# Side-chain changes in a minibinder against a rosid Myb-like domain

A tryptophan stands out in the largely helical site studied here, on a Myb-like domain-containing protein from rosids. Facing it is a three-helix minibinder of 63 residues. All structures and binding outcomes below come from computational prediction, not from measurement.

Target sequence: MSGNSEAIPNAAQSTSTRRKSPKWTTDQNLVLLSGWIKFGTGSIVSRNKKCESYWGKIAEYCNEHCSFDPPRDGISCKNHYNYMNPKLAKWVGAYDSAKRLQQSGWSEQDVLAKAHDLNSSANKGSFNLMQEWLNVRDQPSYRS

Starting binder: SSYLNLILKNLQEAYPGEDTRNFIKGVKQMADSLKKAGFSREERAEILIGAVMSFLEYIQEKQ

Structure prediction before any mutation:
């Protein structure tokens, strides 16, 4: 019966903490993703993805593995993941575009590098470094 | 970075198999190459998060 998990989850958390939510750092984003992977897979947890205990576990994991000020709760983790999720859809679109541009001899690493270039607004700098990265891929370590 | 290793450890535990092992190897090589190429920590993390999220969509669709 607790499936009524608030259709508007962002309204309660943002207003209670400040007028603006704290910005998440790079490390905090990585930790959130690692927690989402840890608790968001397997048959046991698939039914619990909507409930507060699921996101509460992710929040405990985040606070345990990284510094947060203020400490995050389950709602803030869920809201931030949903904020990141539209960026995932954009990234997947960039990845699909890179697959369509794929040339003979491109590895998955080459596709991922191209996808990043298509997704990023820092095109010139990133593009030049991507070409250098592609040159390194011809090293023997890539022929495993 | 220790946070990348944490992601990759959790990926291997959640989706064991050859695809995940190959992805982990590729991501570690890409992370090293980006660092040597002078990408900032933020730029490298953005690339790596995107790679992980793309792989998650791929591996979850196979299930």

At the outset, that tryptophan, the target's Trp91, hydrogen-bonds to the backbone of binder Gly50. Binder helices 1 and 3 cover the target's Leu30, Leu33 and Ile37, while helix 2 reaches Gln109, Leu112 and Trp133. Each variant is made from the running best, initially the starting binder, and compared with it. All changes are in the binder.

## 1. Leu6→Ala and Ser33→Ala

Together, Leu6→Ala and Ser33→Ala are predicted to be harmless. In helix 1, Leu6 packs against the target's Ser34 and His65, whereas alanine only grazes Ser34 and Tyr61. In helix 2, Ala33 adds only faint contact. The leucine's packing appears dispensable here, but the running best stands.

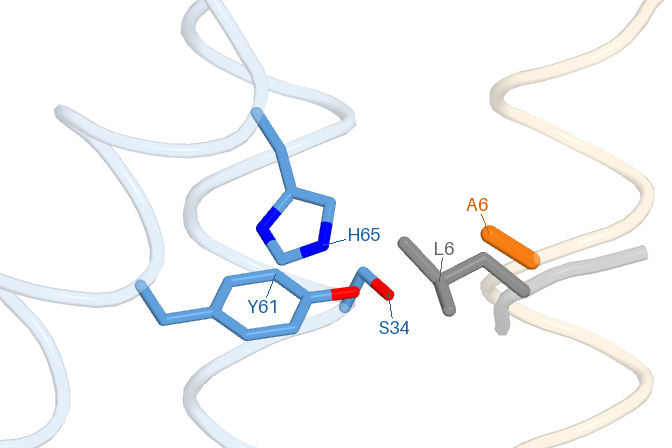
Leu6→Ala beside target Ser34, Tyr61 and His65, with the old side chain gray, the new one orange and target residues blue. In every panel, a dashed line is a polar contact in that particular model; only those that persist from model to model count as bonds in the text.

## 2. Asn10→Arg and Gly50→Leu

With Asn10→Arg and Gly50→Leu, predicted binding is far weaker. Asn10 normally hydrogen-bonds to the target's Tyr61 and Ser34 backbone, and Gly50 lies against Trp91. The variant has no reliable pose and is dropped. Either larger side chain could crowd a close fit.

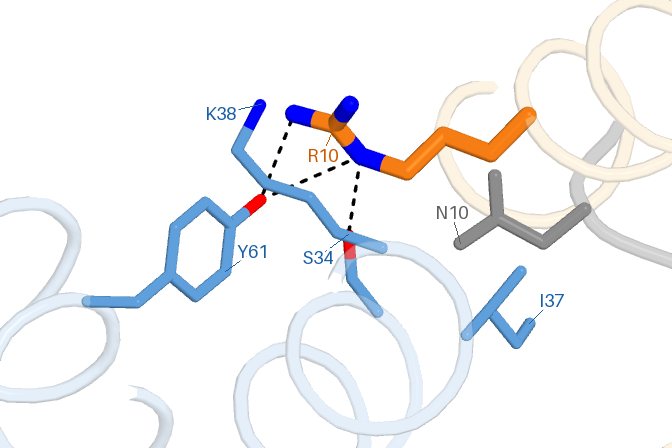
Asn10→Arg with target Ser34, Ile37, Lys38 and Tyr61.

## 3. Ile49→Val

Ile49→Val leaves predicted binding about level. The shorter helix 3 side chain keeps the target's Leu33, gives up Asn29 and Leu30, and meets Leu88. One hydrophobic contact may offset another, and isoleucine stays.

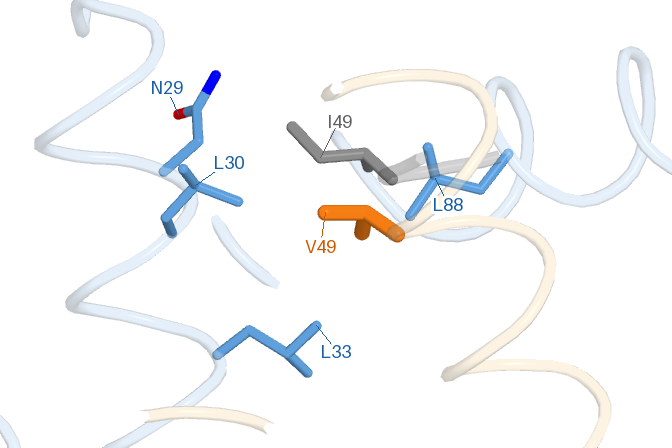
Ile49→Val among target Asn29, Leu30, Leu33 and Leu88.

## 4. Ala14→Val, Met53→Val and Ser54→Trp

The combination of Ala14→Val, Met53→Val and Ser54→Trp is neutral by the score. Val14 firms up contact with the target's Ile37, Val53 loses methionine's packing on Leu33 and Leu88, and Trp54 finds no stable partner. Gains and losses may cancel, and none of the changes is kept.

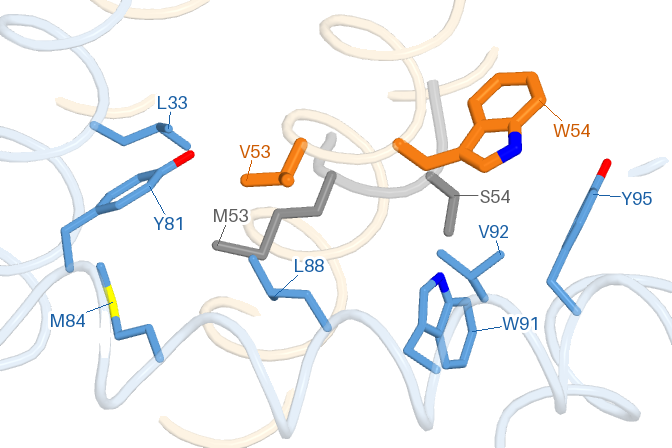
Met53→Val and Ser54→Trp near target Leu33, Leu88, Trp91 and Tyr95.

## 5. Leu56→Met

Leu56→Met is predicted to be harmless. Both side chains rest on the target's Trp36 and Ile37, although the binder shifts and loses contacts with Thr26 and Thr41. The patch seems to accept either hydrophobic shape, and leucine remains.

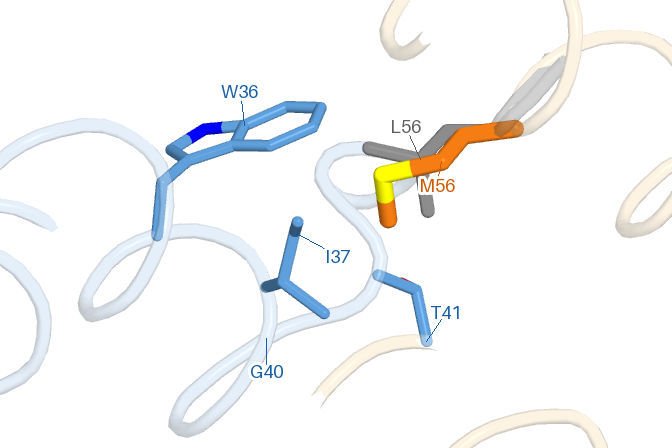
Leu56→Met by target Trp36 and Ile37, with the old binder laid onto the new pose.

## 6. Tyr3→Trp and Arg41→Gln

The variant carrying Tyr3→Trp and Arg41→Gln is predicted to bind far worse. Tyr3 packs on the target's Asp27, Leu30 and Val31 and hydrogen-bonds to the His65 backbone, while Arg41 forms a salt bridge with Asp27. Losing the hydroxyl, the charge or both could explain why no dependable pose emerges. The pair is discarded.

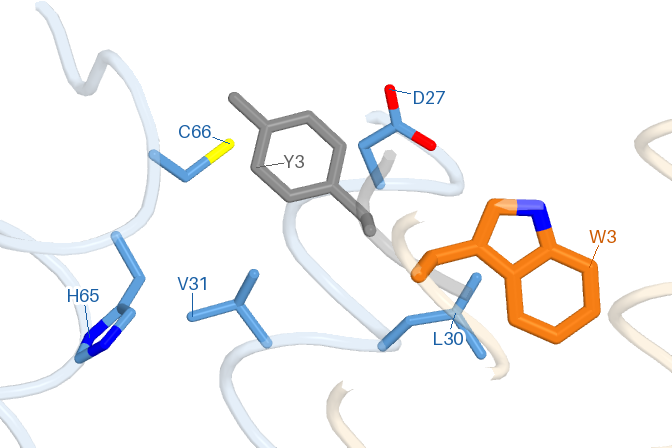
Tyr3→Trp with target Asp27, Leu30, Val31 and His65.

## 7. Phe39→Leu

Phe39→Leu is predicted to be helpful and becomes the running best. Neither side chain at this loop position touches the target steadily, so the effect is probably indirect. The binder resettles, bringing its Phe23 against the target's Glu108 and its Met30 against Trp91 and His116.

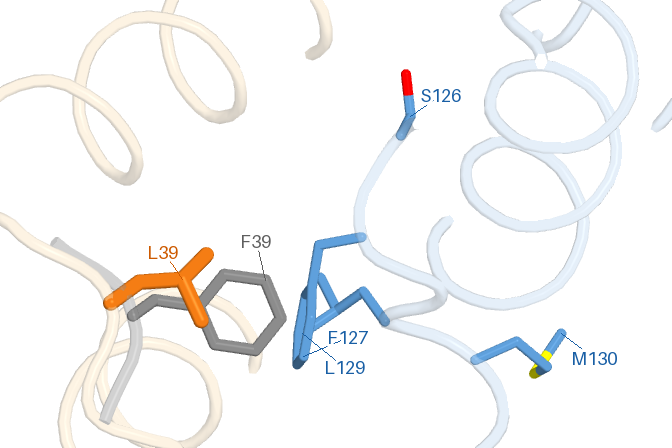
Phe39→Leu near target Phe127 and Leu129.

## 8. Ile49→Met and Gly50→Ala

Predicted binding is essentially unchanged by Ile49→Met and Gly50→Ala. Methionine covers the same target residues as isoleucine, and alanine, like glycine, makes only glancing contact near Leu88. The pose shifts and helix 2 loses some packing. Neither change is carried forward.

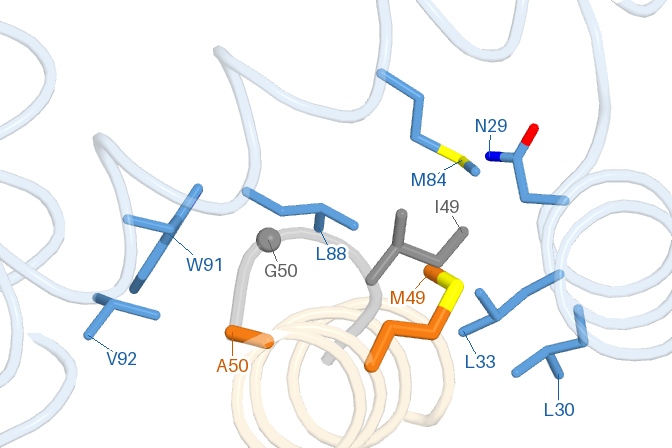
Ile49→Met and Gly50→Ala among target Leu30, Leu33, Leu88 and Trp91.

## 9. Glu46→His

Glu46→His is inferior by the score and is set aside. Neither residue at this helix 3 position has a steady target partner, so direct contacts do not explain the result. The binder moves, gaining contacts elsewhere but losing the packing of its Phe23 on the target's Glu108 and Leu112.

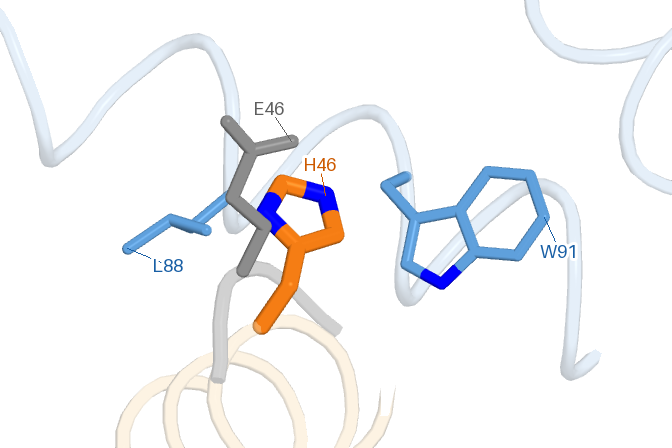
Glu46→His near target Leu88 and Trp91.

## 10. Leu39→Tyr, Gly50→Ala and Glu61→Arg

With Leu39→Tyr, Gly50→Ala and Glu61→Arg, predicted binding is stronger, and all three enter the running best. Tyr39 brushes the target's His116 and Leu129, and the methyl group of Ala50 packs against Trp91. Arg61 replaces an unpaired glutamate and forms a salt bridge with the target's Asp96. Both the closer packing and the complementary charge are plausible contributors, but their effects cannot be separated.

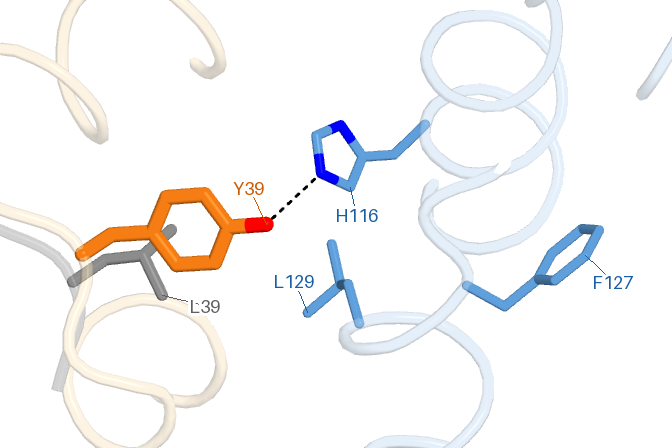
Leu39→Tyr beside target His116, Phe127 and Leu129.

## 11. Leu6→His

Leu6→His is predicted to be harmful, so leucine stays. Histidine loses the target's His65 and hardly reaches Ser34. Because alanine was tolerated in variant 1, lost packing alone is an unlikely cause; a bulky polar ring may simply suit this spot poorly.

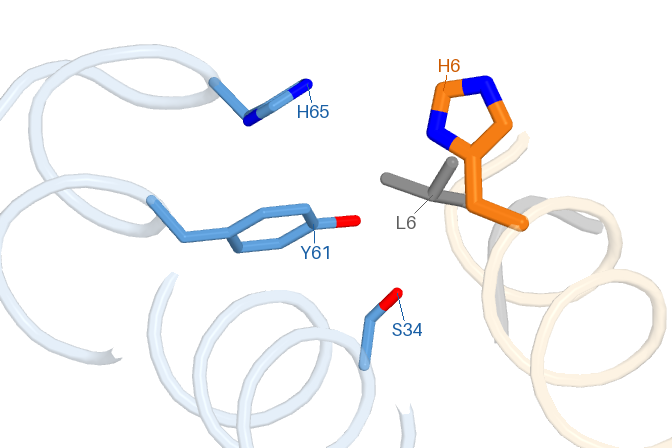
Leu6→His with target Ser34, Tyr61 and His65.

## 12. Ser33→Leu, Phe55→Leu and Tyr58→Ile

The design with Ser33→Leu, Phe55→Leu and Tyr58→Ile is predicted to bind worse and is not kept. The binder's new Leu33 packs on the target's Leu129, Glu132 and Trp133 but lacks serine's hydrogen bond to Trp133. Position 55 still just skims Tyr95, while Ile58 holds Tyr95 and loses Lys99. The lost hydrogen bond or the shorter reach at 58 may outweigh the added packing.

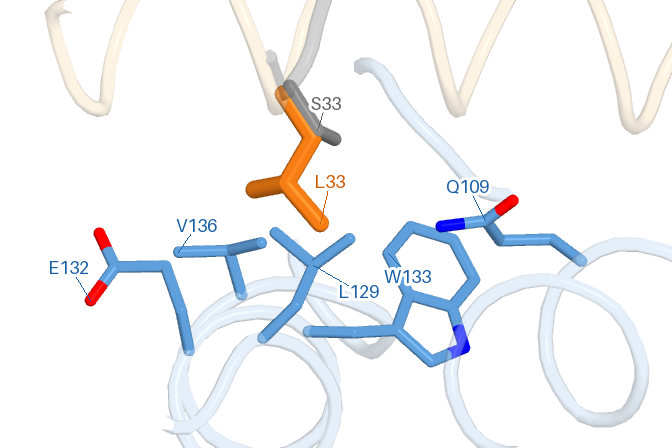
Ser33→Leu against target Leu129, Glu132 and Trp133.

## 13. Phe23→Trp, Gly26→Ala and Ala50→Phe

Predicted binding is much weaker after Phe23→Trp, Gly26→Ala and Ala50→Phe, and the set is rejected. Phe50 spreads over the target's Lys87, Leu88 and Trp91, but the pose shifts and positions 23 and 26 leave Glu108 and Leu112. Added bulk may pry helix 2 away. As in variant 2, a large residue at 50 is suspect, though not tested alone.

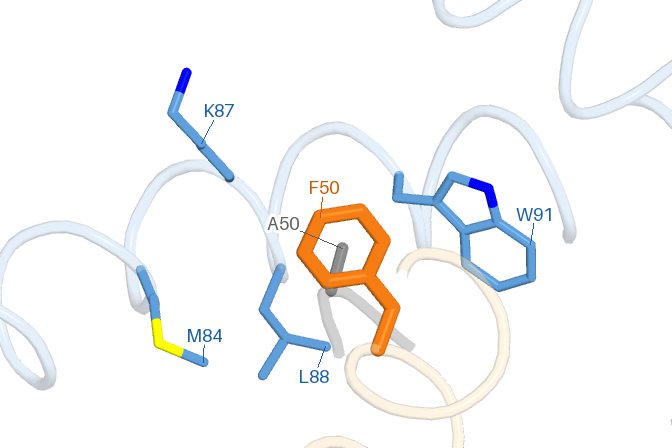
Ala50→Phe with target Lys87, Leu88 and Trp91.

## 14. Gln29→Tyr, Met30→Leu and Ile49→Phe

Gln29→Tyr, Met30→Leu and Ile49→Phe together are predicted to be harmless. Tyr29 keeps the target's Gln109, and Phe49 extends its hydrophobic contact to Met84 and Leu88. The binder's Leu30, however, loses most of methionine's packing on Trp91, Leu112 and Trp133. These effects may balance, and the running best is unchanged.

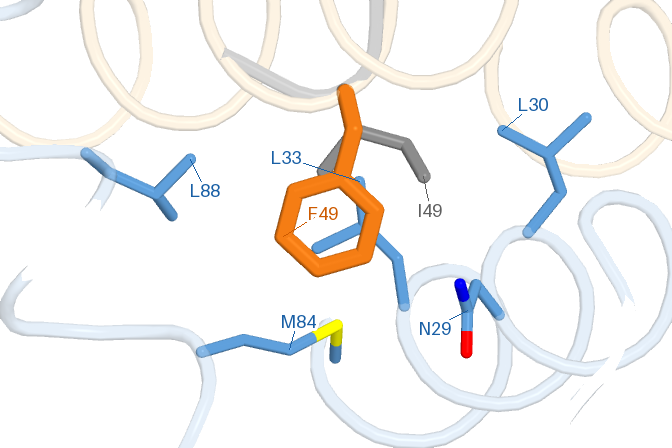
Ile49→Phe among target Asn29, Leu30, Leu33, Met84 and Leu88.

## 15. Tyr15→Phe

Tyr15→Phe makes no appreciable difference by the score. Either ring at this loop position packs on the target's Thr41, suggesting that the hydroxyl adds little here. Tyrosine is retained.

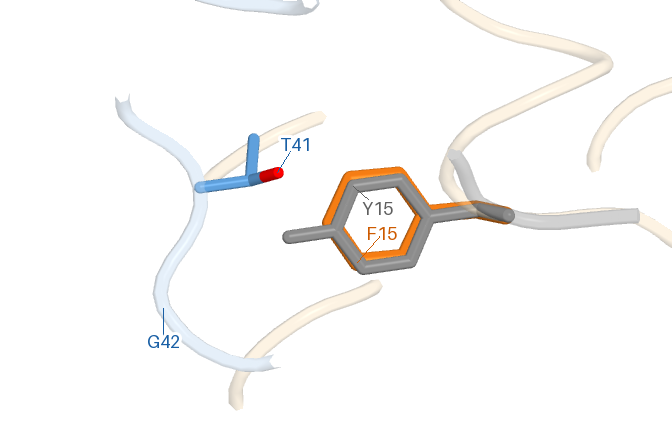
Tyr15→Phe beside target Thr41 and Gly42.

## 16. Leu56→Phe and Tyr58→Phe

With Leu56→Phe and Tyr58→Phe, the design is predicted to bind about as well, and neither is adopted. Phe56 keeps the target's Trp36 and Ile37 and adds Thr41. Phe58 preserves both Tyr95 and Lys99, unlike isoleucine, so the ring probably supplies that reach.

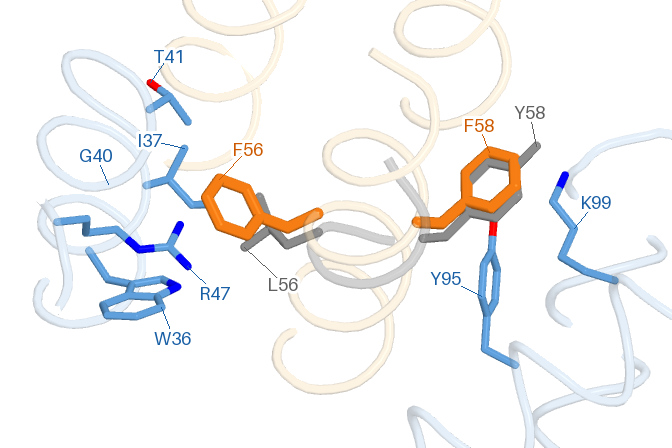
Leu56→Phe and Tyr58→Phe with target Trp36, Ile37, Thr41, Tyr95 and Lys99.

## 17. Gln29→Arg

Gln29→Arg is predicted to be very harmful and is dropped. Arginine trades packing on the target's Gln109 for a salt bridge with Glu108. Meanwhile, binder Ser33 loses its packing on Trp133, and Tyr58 loses Tyr95 and Lys99. The new charge pair may come at the expense of the wider fit.

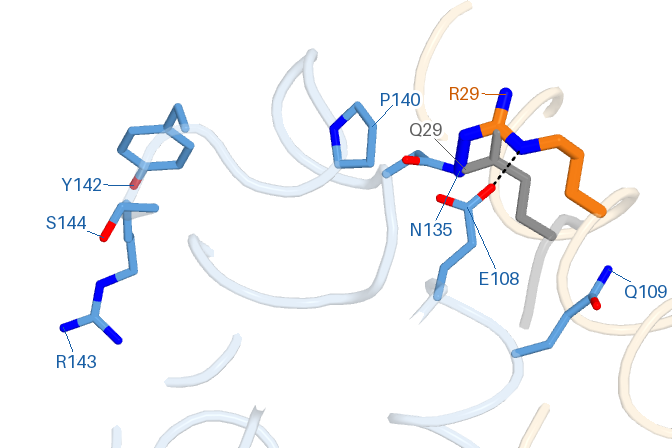
Gln29→Arg near target Glu108 and Gln109.

## 18. Ala14→Val and Glu57→Lys

The pairing of Ala14→Val and Glu57→Lys is superior by the score and becomes the running best. Valine packs on the target's Ile37 and Ser43, where alanine made little contact, and binder Glu13 gains a salt bridge with Lys38. Lys57 rests on Val92 as glutamate did, though its charge may better suit the nearby target Asp96. Val14 also appeared in the neutral variant 4, so neither change can take sole credit.

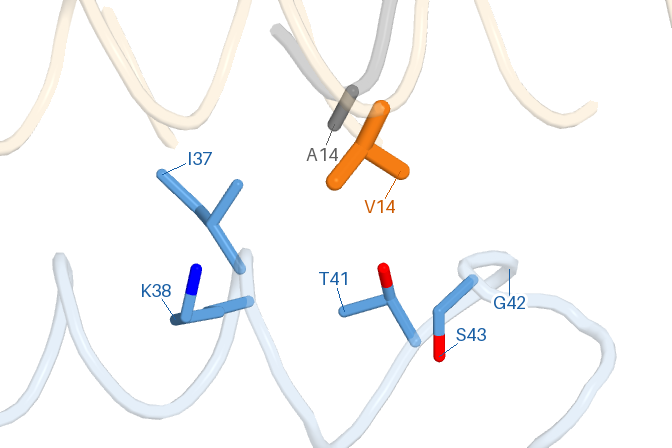
Ala14→Val with target Ile37, Lys38 and Ser43.

## What the target wants from a binder

The best design overall comes from variant 18 and is predicted to bind far better than the start, with a confidently modelled interface. It carries Ala14→Val, Phe39→Tyr, Gly50→Ala, Glu57→Lys and Glu61→Arg.

Final binder: SSYLNLILKNLQEVYPGEDTRNFIKGVKQMADSLKKAGYSREERAEILIAAVMSFLKYIQRKQ

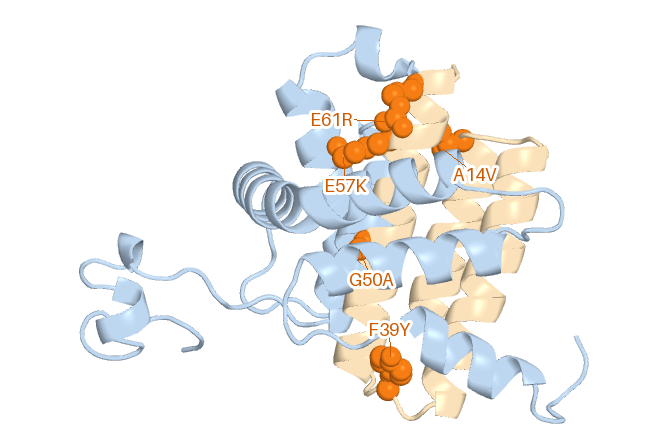
The final complex, with the target pale blue, the binder pale orange and side chains that differ from the start as orange spheres.

The predictions favor a hydrophobic center, with binder Ile7, Leu11, Val14, Ile49, Val52, Met53 and Leu56 covering the target's Leu30, Leu33, Trp36, Ile37 and Leu88. Positions 49 and 56 accept several nonpolar shapes. They also favor a small residue at 50 against Trp91, Phe23 against Leu112, and an aromatic ring at 58 against Tyr95 and Lys99.

Around this center, the favored design keeps the hydrogen bonds of Tyr3 and Asn10 and pairs binder Arg41, Arg61 and Glu13 with target Asp27, Asp96 and Lys38, respectively. Most of these assignments rest on modelled contacts or grouped changes.

The predictions argue against histidine at binder positions 6 and 46 and arginine at 29. Less certainly, they disfavor bulk at 50 and replacement of Tyr3, Asn10, Phe23 or Arg41. A new contact is not enough by itself, since it can coincide with losses across the rest of the interface.